Lecture notes: reading a minibinder interface, one trial at a time

Begin with a tyrosine. On the face of the target used here, a helix-turn-helix transcriptional regulator from Bacteroidota, one tyrosine offers a broad aromatic ring and a polar hydroxyl beside a cluster of nonpolar side chains. A binder has to suit both characters. Every structure and every outcome below comes from computation, not from the bench, and may be mistaken.

Target sequence: MEKEVLLKNLGERIRKIREQKGITQKQLAHTIGKDQQSVQRLETGRVNPSVYYLYEIAKGLEIEVEFLLAMS

Starting binder, 74 residues: MDYGEEFREAVRRGDLELAAEYYEEMEMLLEILFENGEDPEEVRELARKVRRLFRRIGREAIREARRRRGARRR

Here is the predicted structure of the unmutated complex.
């Protein structure tokens, strides 16, 4: 339960950053070589992402990876 | 929810218990990432980056709090 909440909160932060940059889930997924469902599962807290996946998401959003866990 | 912004605001107000709660939530998220079975070195490097960012945010928030409350100009 606590793990699920933390992953959901992480996913919501990623979603917010993506939306602020005007990037769709499909566009982000294609940039990093994934499908839209993969990004959707991450953003809804349905997956515990690897650190590598987080780095790829950050690269696709053109931000440093630590900002996925906090705002700068 | 933006843990960095919530942490900054808690530090700025001097609400150290709430600031510690947000910091602990960040540490718990890092621990969940470790559970993924990733290379521990990659997770440690990410953790160092995140912790460095939170320390910077905390220092800036303290500086702002002092300015807003008329803290020392020295």
């Amino acid at each position: 339960m606590e793990k699920e909440v933390l992953l959901k909160n992480l996913g919501e932060r990623i979603r917010k950053i993506r939306e602020q940059k005007g990037i769709t889930q499909k566009q982000l997924a294609h940039t990093i070589g994934k499908d839209q469902q993969s990004v959707q599962r991450l953003e809804t807290g349905r997956v515990n992402p690897s650190v590598y996946y987080l780095y790829e998401i950050a690269k696709g959003l053109e931000i440093e990876v630590e900002f996925l866990l906090a705002m700068s | 929810m933006d843990y960095g912004e919530e942490f900054r605001e808690a530090v700025r107000r001097g609400d150290l218990e709430l600031a510690a709660e947000y910091y602990e939530e960040m540490e718990m998220l890092l621990e969940i990432l470790f559970e993924n079975g990733e290379d521990p070195e990659e997770v440690r490097e990410l953790a160092r980056k995140v912790r460095r960012l939170f320390r910077r945010i905390g220092r800036e928030a303290i500086r702002e709090a002092r300015r807003r409350r008329g803290a020392r100009r020295r």

The tyrosine is target Tyr55. Near it lie target Val51, Leu54, Val65 and Leu69, all nonpolar. Charged residues sit further out: target Lys3 and Arg13 are positive, Glu12 and Glu66 negative. The binder is a bundle of three helices, and helices 2 and 3 supply most of its contacts. In the starting model, binder Lys49 hydrogen-bonds to target Tyr55, while binder Leu46 covers part of the nonpolar cluster. Each trial below makes three substitutions in the parent, the best design so far.

1. The substitutions are p.Ile32Leu in helix 2, with p.Leu53Gly and p.Phe54Met in helix 3. Binder Ile32 packs against target Lys3, Leu6 and Leu7, and its backbone hydrogen-bonds to target Asn48. Leu53 covers target Glu66, Phe67 and Ala70; Phe54 rests on Ala70. The set is predicted to diminish binding, so the parent stays. Leu32 and Met54 keep the listed contacts, but Gly53 has none that last. Glycine has no side chain to cover the surface, a likely reason, though the trial does not isolate it.

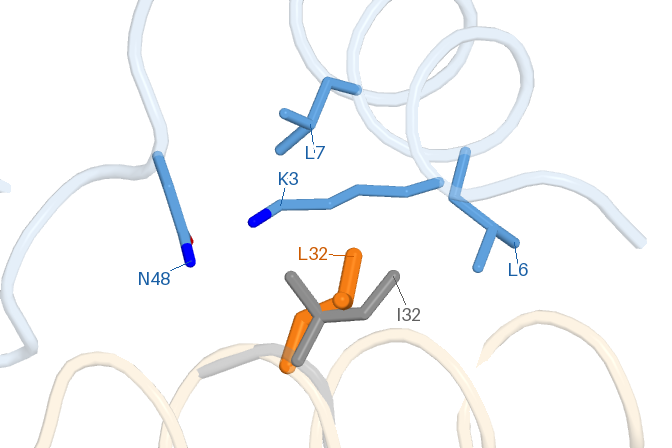
Binder p.Ile32Leu, with the old side chain in gray, the new one in orange, and target Lys3, Leu6, Leu7 and Asn48 in blue. Each close-up shows one of several predicted models, with close polar atoms joined by dashes; the text counts only contacts that most of the models share.

2. Now come p.Glu25Gln in helix 2, p.Gly37Ser in the following loop and p.Leu46Phe in helix 3. Binder Glu25 only grazes target Leu6, Gly37 has no lasting contact, and Leu46 packs on target Val51, Val65 and Leu69. Computed binding goes up, and all three substitutions enter the parent. Gln25 now rests on target Met1, the Ser37 side chain hydrogen-bonds to the backbone of Val51, and Phe46 adds Leu54 to its contacts. The larger aromatic side chain probably covers more nonpolar surface, but its share of the gain is unknown.

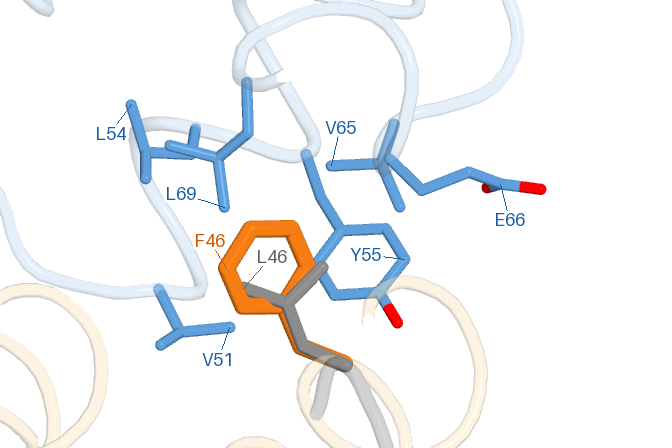
Binder p.Leu46Phe beside target Val51, Leu54, Tyr55, Val65, Glu66 and Leu69.

3. Helix 2 receives p.Met26Val and p.Met28Glu; helix 3 receives p.Glu42Leu. Binder Met26 has no lasting contact, and Met28 packs on target Met1 and Leu6. Glu42 lies against target Val51, Tyr52 and Tyr55, and its side chain hydrogen-bonds to the backbone of Tyr52. The trio is predicted to boost binding and is carried forward. Val26 just brushes target Leu69, and the Glu28 side chain hydrogen-bonds to the backbone of Met1. Leu42 gives up the hydrogen bond but keeps all three packing contacts, where a nonpolar side chain may be the better match.

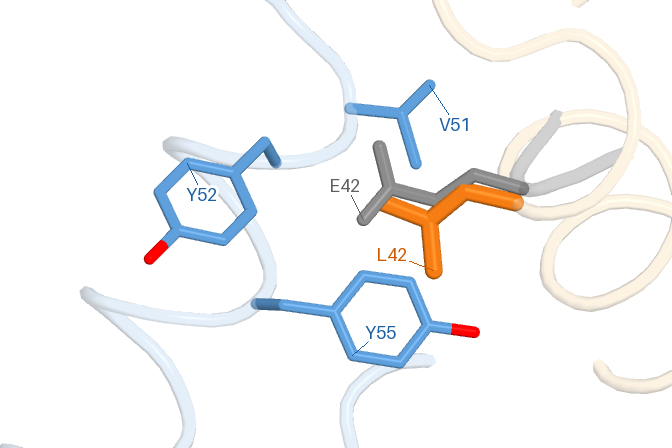
Binder p.Glu42Leu beside target Val51, Tyr52 and Tyr55.

4. This trial combines p.Glu28Asp in helix 2 with p.Glu45Ile and p.Phe46Val in helix 3. Binder Glu28 hydrogen-bonds to the backbone of target Met1, Glu45 grazes target Tyr55, and Phe46 packs on target Val51, Leu54, Tyr55 and Val65. Computed binding goes down sharply; the parent is kept. Asp28 makes only slight contact with Met1 and Leu6, Ile45 has no lasting contact, and Val46 retains just Val51 and Val65. Valine is perhaps too small to cover what phenylalanine covered, although the other changes could contribute.

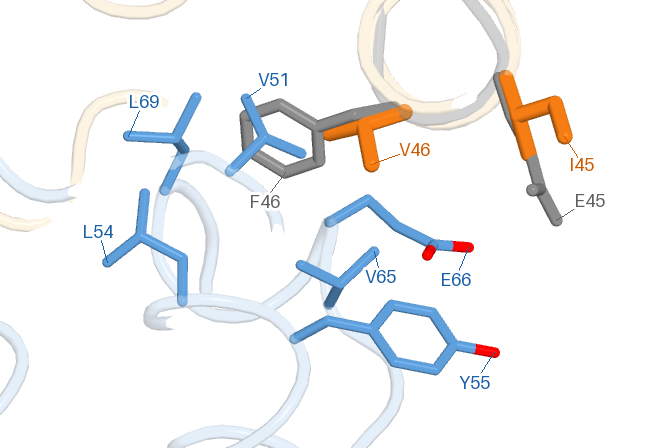
Binder p.Phe46Val and p.Glu45Ile beside target Val51, Leu54, Tyr55, Val65, Glu66 and Leu69.

5. Next are p.Glu28Lys in helix 2, p.Ser37Val in the loop and p.Gly58Ala in helix 3. The side chains of binder Glu28 and Ser37 hydrogen-bond to the backbones of target Met1 and Val51, respectively; Gly58 touches nothing for long. Binding is predicted to diminish, and the parent is unchanged. Lys28 merely skims target Met1 and Leu6, while Val37 and Ala58 have no lasting contact. The loss of two polar links is a plausible cause, since valine's side chain cannot hydrogen-bond.

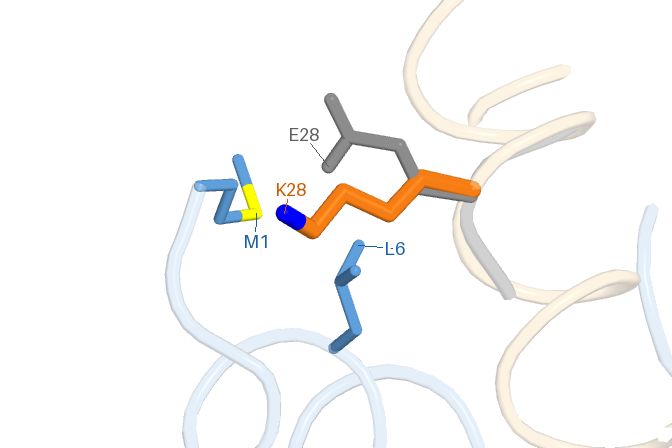
Binder p.Glu28Lys beside target Met1 and Leu6.

6. The loop at the start of the binder takes p.Met1Gln, helix 2 takes p.Ile32Tyr, and helix 3 takes p.Phe46Leu. Binder Met1 packs on target Asn9. Ile32 packs on target Lys3 and Leu6, with a backbone hydrogen bond to Asn48, and Phe46 covers Val51, Leu54, Tyr55 and Val65. Computed binding goes down, leaving the parent in place. Gln1 loses its contact and Tyr32 keeps those of Ile32. Leu46 holds Val51 and Val65 and gains Leu69, but leaves Leu54 and Tyr55. Leucine's smaller, non-aromatic side chain may account for part of the loss.

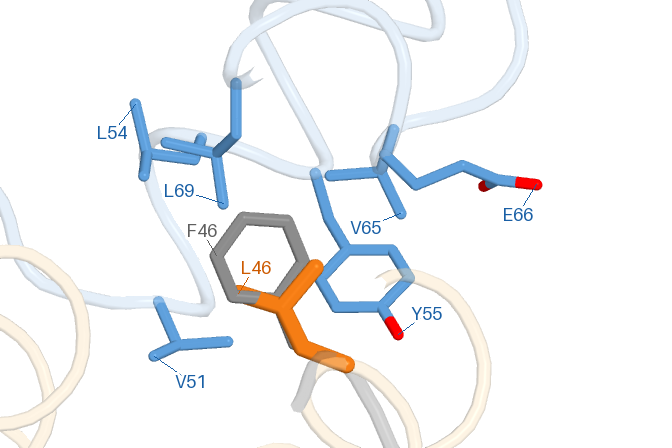
Binder p.Phe46Leu beside target Val51, Leu54, Tyr55, Val65, Glu66 and Leu69.

7. The three substitutions are p.Asn36Ser at the end of helix 2, and p.Pro40Lys and p.Val43Ala in helix 3. Binder Asn36 packs on target Asn48 and hydrogen-bonds to its backbone, Pro40 has no lasting contact, and Val43 packs on target Val51. Together they are predicted to boost binding, and all three join the parent. Ser36 hydrogen-bonds to Asn48 and to the backbone of Pro49, Lys40 still makes no lasting contact, and Ala43 stays on Val51. These contacts do not single out a cause.

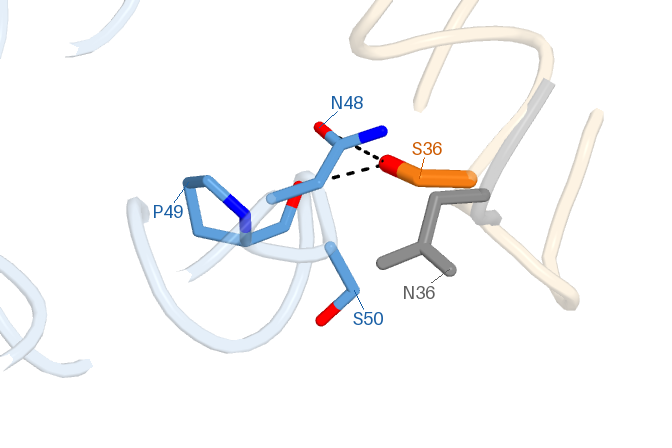
Binder p.Asn36Ser beside target Asn48, Pro49 and Ser50.

8. Here p.Leu33Thr in helix 2 is joined by p.Glu45Met and p.Val50Asn in helix 3. Binder Leu33 packs on target Pro49 and Leu54, Glu45 grazes Tyr55, and Val50 packs on Glu66 and Leu69. A large drop in binding is predicted, so the parent stands. The model finds no placement it can trust, and new contacts cannot be read. Two nonpolar side chains have become polar on a largely nonpolar surface, which may be the trouble.

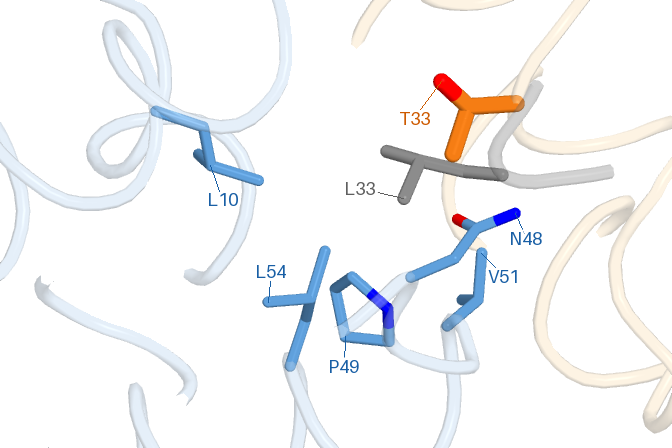
Binder p.Leu33Thr, laid onto the earlier design's pose, beside target Leu10, Asn48, Pro49, Val51 and Leu54.

9. One substitution falls in each helix: p.Tyr3Glu, p.Leu33Gln and p.Ala43Pro. Binder Tyr3 packs on target Asn9 and hydrogen-bonds to it, Leu33 packs on Pro49 and Leu54, and Ala43 packs on Val51. Computed binding falls steeply, and the parent is retained. Glu3 keeps a hydrogen bond to Asn9 and adds a salt bridge with target Arg13. Gln33 hydrogen-bonds to Asn48 and packs on Val51, while Pro43 remains on Val51. Polar Gln33 may be a poor substitute for leucine's nonpolar packing, but the trial cannot separate the three changes.

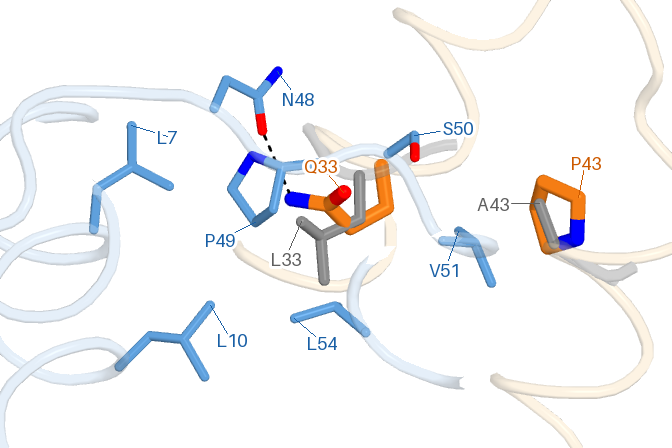
Binder p.Leu33Gln and p.Ala43Pro beside target Leu7, Leu10, Asn48, Pro49, Ser50, Val51 and Leu54.

10. Consider p.Glu5Arg in helix 1 with p.Gln25Lys and p.Ser36Asn in helix 2. Binder Glu5 has no lasting contact, Gln25 packs on target Met1 and Leu6, and Ser36 hydrogen-bonds to Asn48 and to the backbone of Pro49. Computed binding is about level, and the parent remains. Arg5 also lacks lasting contact. Lys25 forms a salt bridge with target Glu2, and Asn36 packs on Asn48 and hydrogen-bonds to its backbone. The new polar contacts may simply offset those lost.

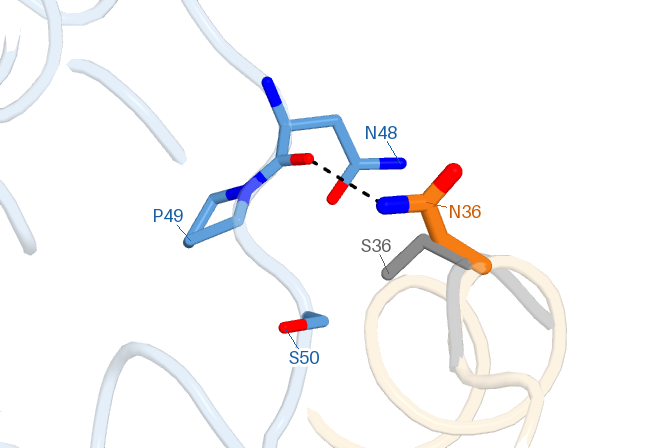
Binder p.Ser36Asn beside target Asn48, Pro49 and Ser50.

11. All three substitutions are in helix 3: p.Leu42His, p.Phe46His and p.Leu53Ile. Binder Leu42 packs on target Val51, Tyr52 and Tyr55; Phe46 on Val51, Leu54, Tyr55, Val65 and Leu69; Leu53 on Glu66, Phe67 and Ala70. The combination is predicted to diminish binding greatly, and the parent holds. His42 keeps only Tyr55, His46 keeps Val51, Tyr55 and Val65, and Ile53 keeps Glu66. Histidine is more polar than leucine or phenylalanine, which probably suits this nonpolar surface less well.

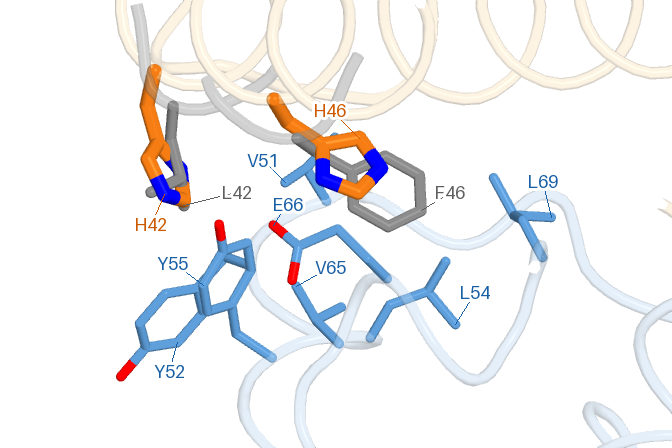
Binder p.Phe46His and p.Leu42His beside target Val51, Tyr52, Leu54, Tyr55, Val65, Glu66 and Leu69.

12. The trial joins p.Asp2Ser in the first loop, p.Leu29Phe in helix 2 and p.Lys49Glu in helix 3. Binder Asp2 packs on target Arg13, Ala70 and Met71, forms a salt bridge with Arg13, and hydrogen-bonds to the backbone of Met71. Leu29 packs on Leu6, Leu10 and Leu69, and Lys49 on Glu66. Computed binding goes down by a large margin; the parent is not replaced. Ser2 packs only on Arg13, Phe29 keeps its three contacts, and Glu49 sits near Glu66. Unfavorable charge changes are the likely reason: one attraction is lost and two negative groups come close.

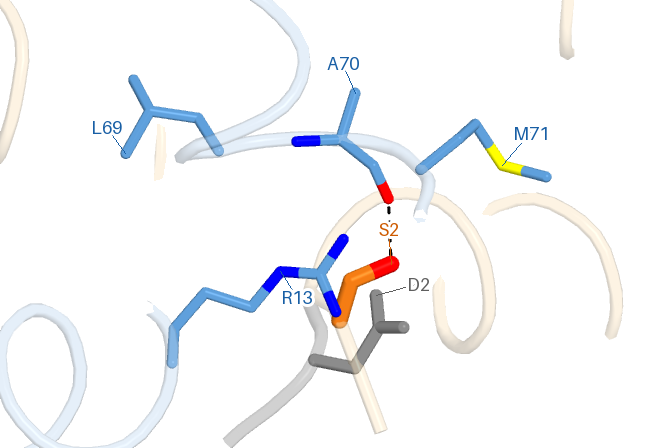
Binder p.Asp2Ser beside target Arg13, Leu69, Ala70 and Met71.

13. Helix 2 takes p.Gln25Glu, and helix 3 takes p.Glu45Lys and p.Phe46Ala. Binder Gln25 packs on target Met1 and Leu6, Glu45 grazes Tyr55, and Phe46 covers Val51, Leu54, Tyr55, Val65 and Leu69. A severe loss of binding is predicted, and the parent carries on. Glu25 keeps Met1, Lys45 still grazes Tyr55, and Ala46 reaches only Tyr55. Alanine's small side chain probably leaves much of the nonpolar cluster uncovered.

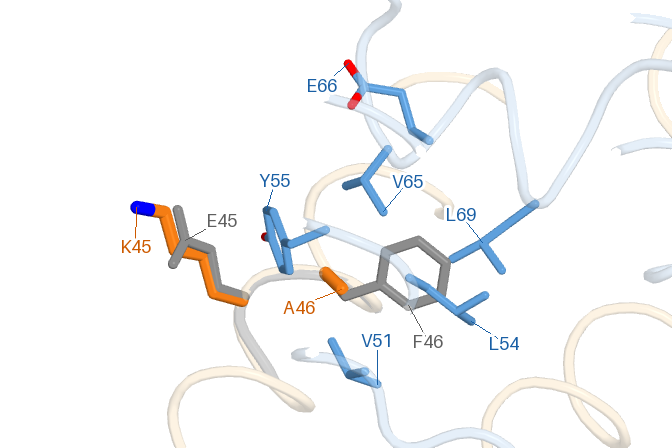
Binder p.Phe46Ala and p.Glu45Lys beside target Val51, Leu54, Tyr55, Val65, Glu66 and Leu69.

14. Helix 3 alone changes, through p.Leu42Phe, p.Phe46Lys and p.Phe54Glu. Binder Leu42 packs on target Val51, Tyr52 and Tyr55, Phe46 spans Val51, Leu54, Tyr55, Val65 and Leu69, and Phe54 rests on Ala70. Computed binding goes down heavily, and the parent survives. Phe42 keeps all three contacts, Lys46 loses Leu54 and Leu69, and Glu54 packs on Ala70 and Met71. Placing charged groups against nonpolar surface is a reasonable explanation.

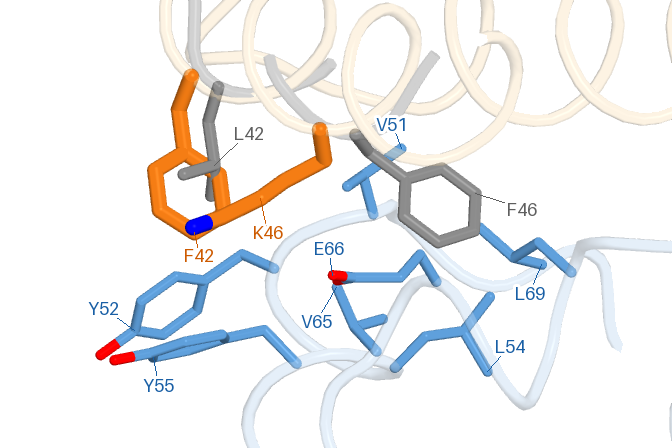
Binder p.Phe46Lys and p.Leu42Phe beside target Val51, Tyr52, Leu54, Tyr55, Val65, Glu66 and Leu69.

15. The edits are p.Glu5Ala in helix 1, p.Ser37Thr in the loop and p.Arg68Ala in helix 3. Binder Glu5 and Arg68 have no lasting contact, while Ser37 packs on target Val51 and hydrogen-bonds to its backbone. Binding is predicted to stay about the same, so the parent is kept. Thr37 preserves both contacts, and the two alanines make none that last. Threonine shares serine's hydroxyl, which fits the flat result.

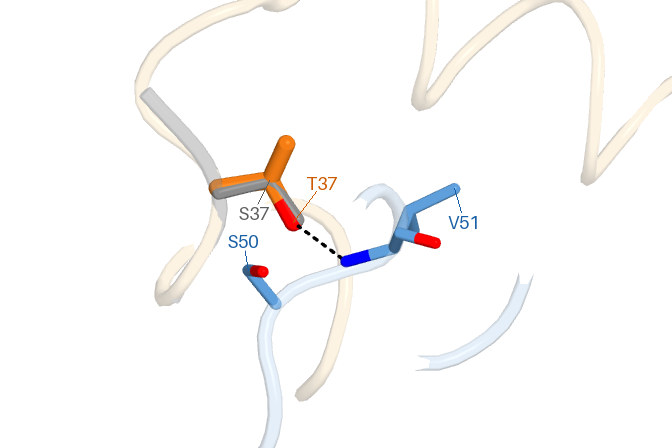
Binder p.Ser37Thr beside target Ser50 and Val51.

16. Helix 2 receives p.Gln25Tyr and p.Ser36Asn, and helix 3 receives p.Lys49Arg. Binder Gln25 packs on target Met1 and Leu6, Ser36 hydrogen-bonds to Asn48 and to the backbone of Pro49, and Lys49 packs on Glu66. Computed binding hardly moves, and the parent is unchanged. Tyr25 keeps Met1, and Asn36 packs on Asn48 with a hydrogen bond to its backbone. Arg49 stays on Glu66 and forms salt bridges with Glu64 and Glu66. Arginine preserves lysine's positive charge, though the contacts do not show why the added salt bridges bring no gain.

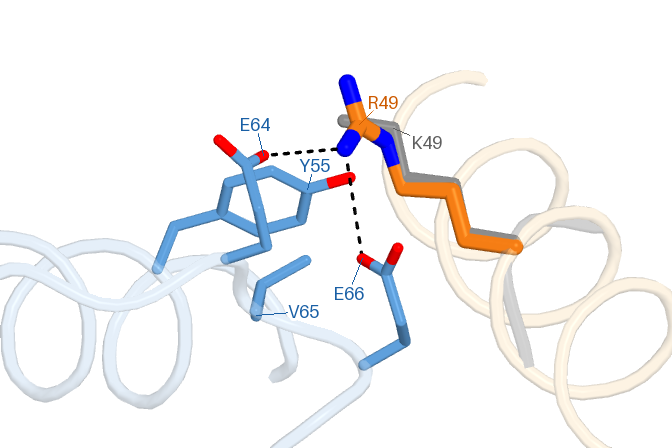
Binder p.Lys49Arg beside target Tyr55, Glu64, Val65 and Glu66.

17. The set is p.Tyr3Leu in helix 1, p.Leu30Ile in helix 2 and p.Glu45Lys in helix 3. Binder Tyr3 packs on target Asn9 and hydrogen-bonds to it, Leu30 grazes Leu69, and Glu45 grazes Tyr55. No clear change in binding is predicted, and the parent stays. Leu3 only grazes Leu69, Ile30 has no lasting contact, and Lys45 still grazes Tyr55. The contacts do not explain why losing those to Asn9 appears to cost so little.

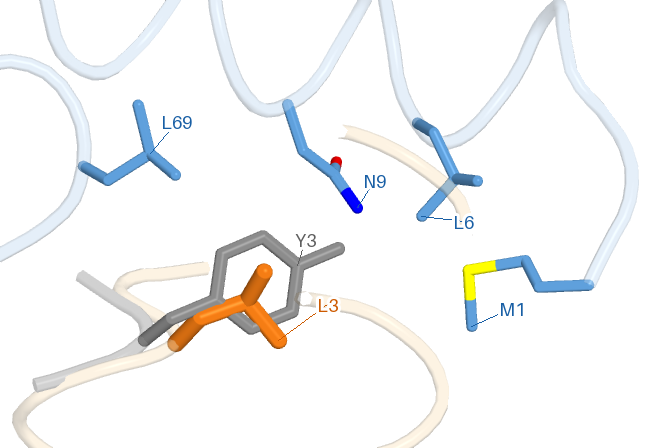
Binder p.Tyr3Leu beside target Met1, Leu6, Asn9 and Leu69.

The overall best is the design formed in trial 7. It carries the nine substitutions adopted in trials 2, 3 and 7, and its predicted binding is far better than the starting design's.

Best design: MDYGEEFREAVRRGDLELAAEYYEQVEELLEILFESSEDKELAREFARKVRRLFRRIGREAIREARRRRGARRR

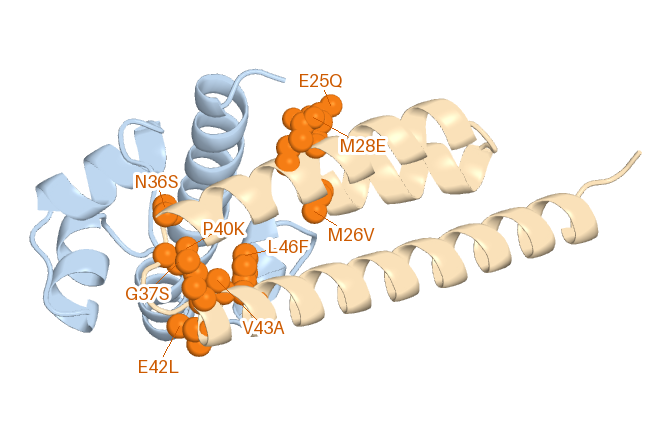
The whole final complex, with the target in pale blue, the binder in pale orange, and the side chains that differ from the start as orange spheres.

What this target wants from a binder

The predictions favor a nonpolar center with polar contacts around it. Binder position 46 has the most evidence: phenylalanine covers target Val51, Leu54, Tyr55, Val65 and Leu69, while every set that replaces it with leucine, valine, alanine, histidine or lysine is predicted to bind less well. Leucine also looks suitable at 42, 33 and 53, and valine at 50. Companion substitutions blur the evidence at all of these positions.

Around the center, the predictions favor Asp2 near target Arg13, and lysine or arginine at 49 near target Glu66. They also favor serine or threonine at 37 and glutamate at 28, each hydrogen-bonding to target backbone. Some positions seem more forgiving: serine and asparagine at 36, tyrosine and leucine at 3, and glutamine, lysine and tyrosine at 25 all appear in sets of similar predicted binding.

What to avoid, on this evidence, is a small, polar or charged side chain at 46, a polar one at 33, and a negative charge at 49 facing Glu66. None of these effects was tested alone, so single substitutions would be the natural next check.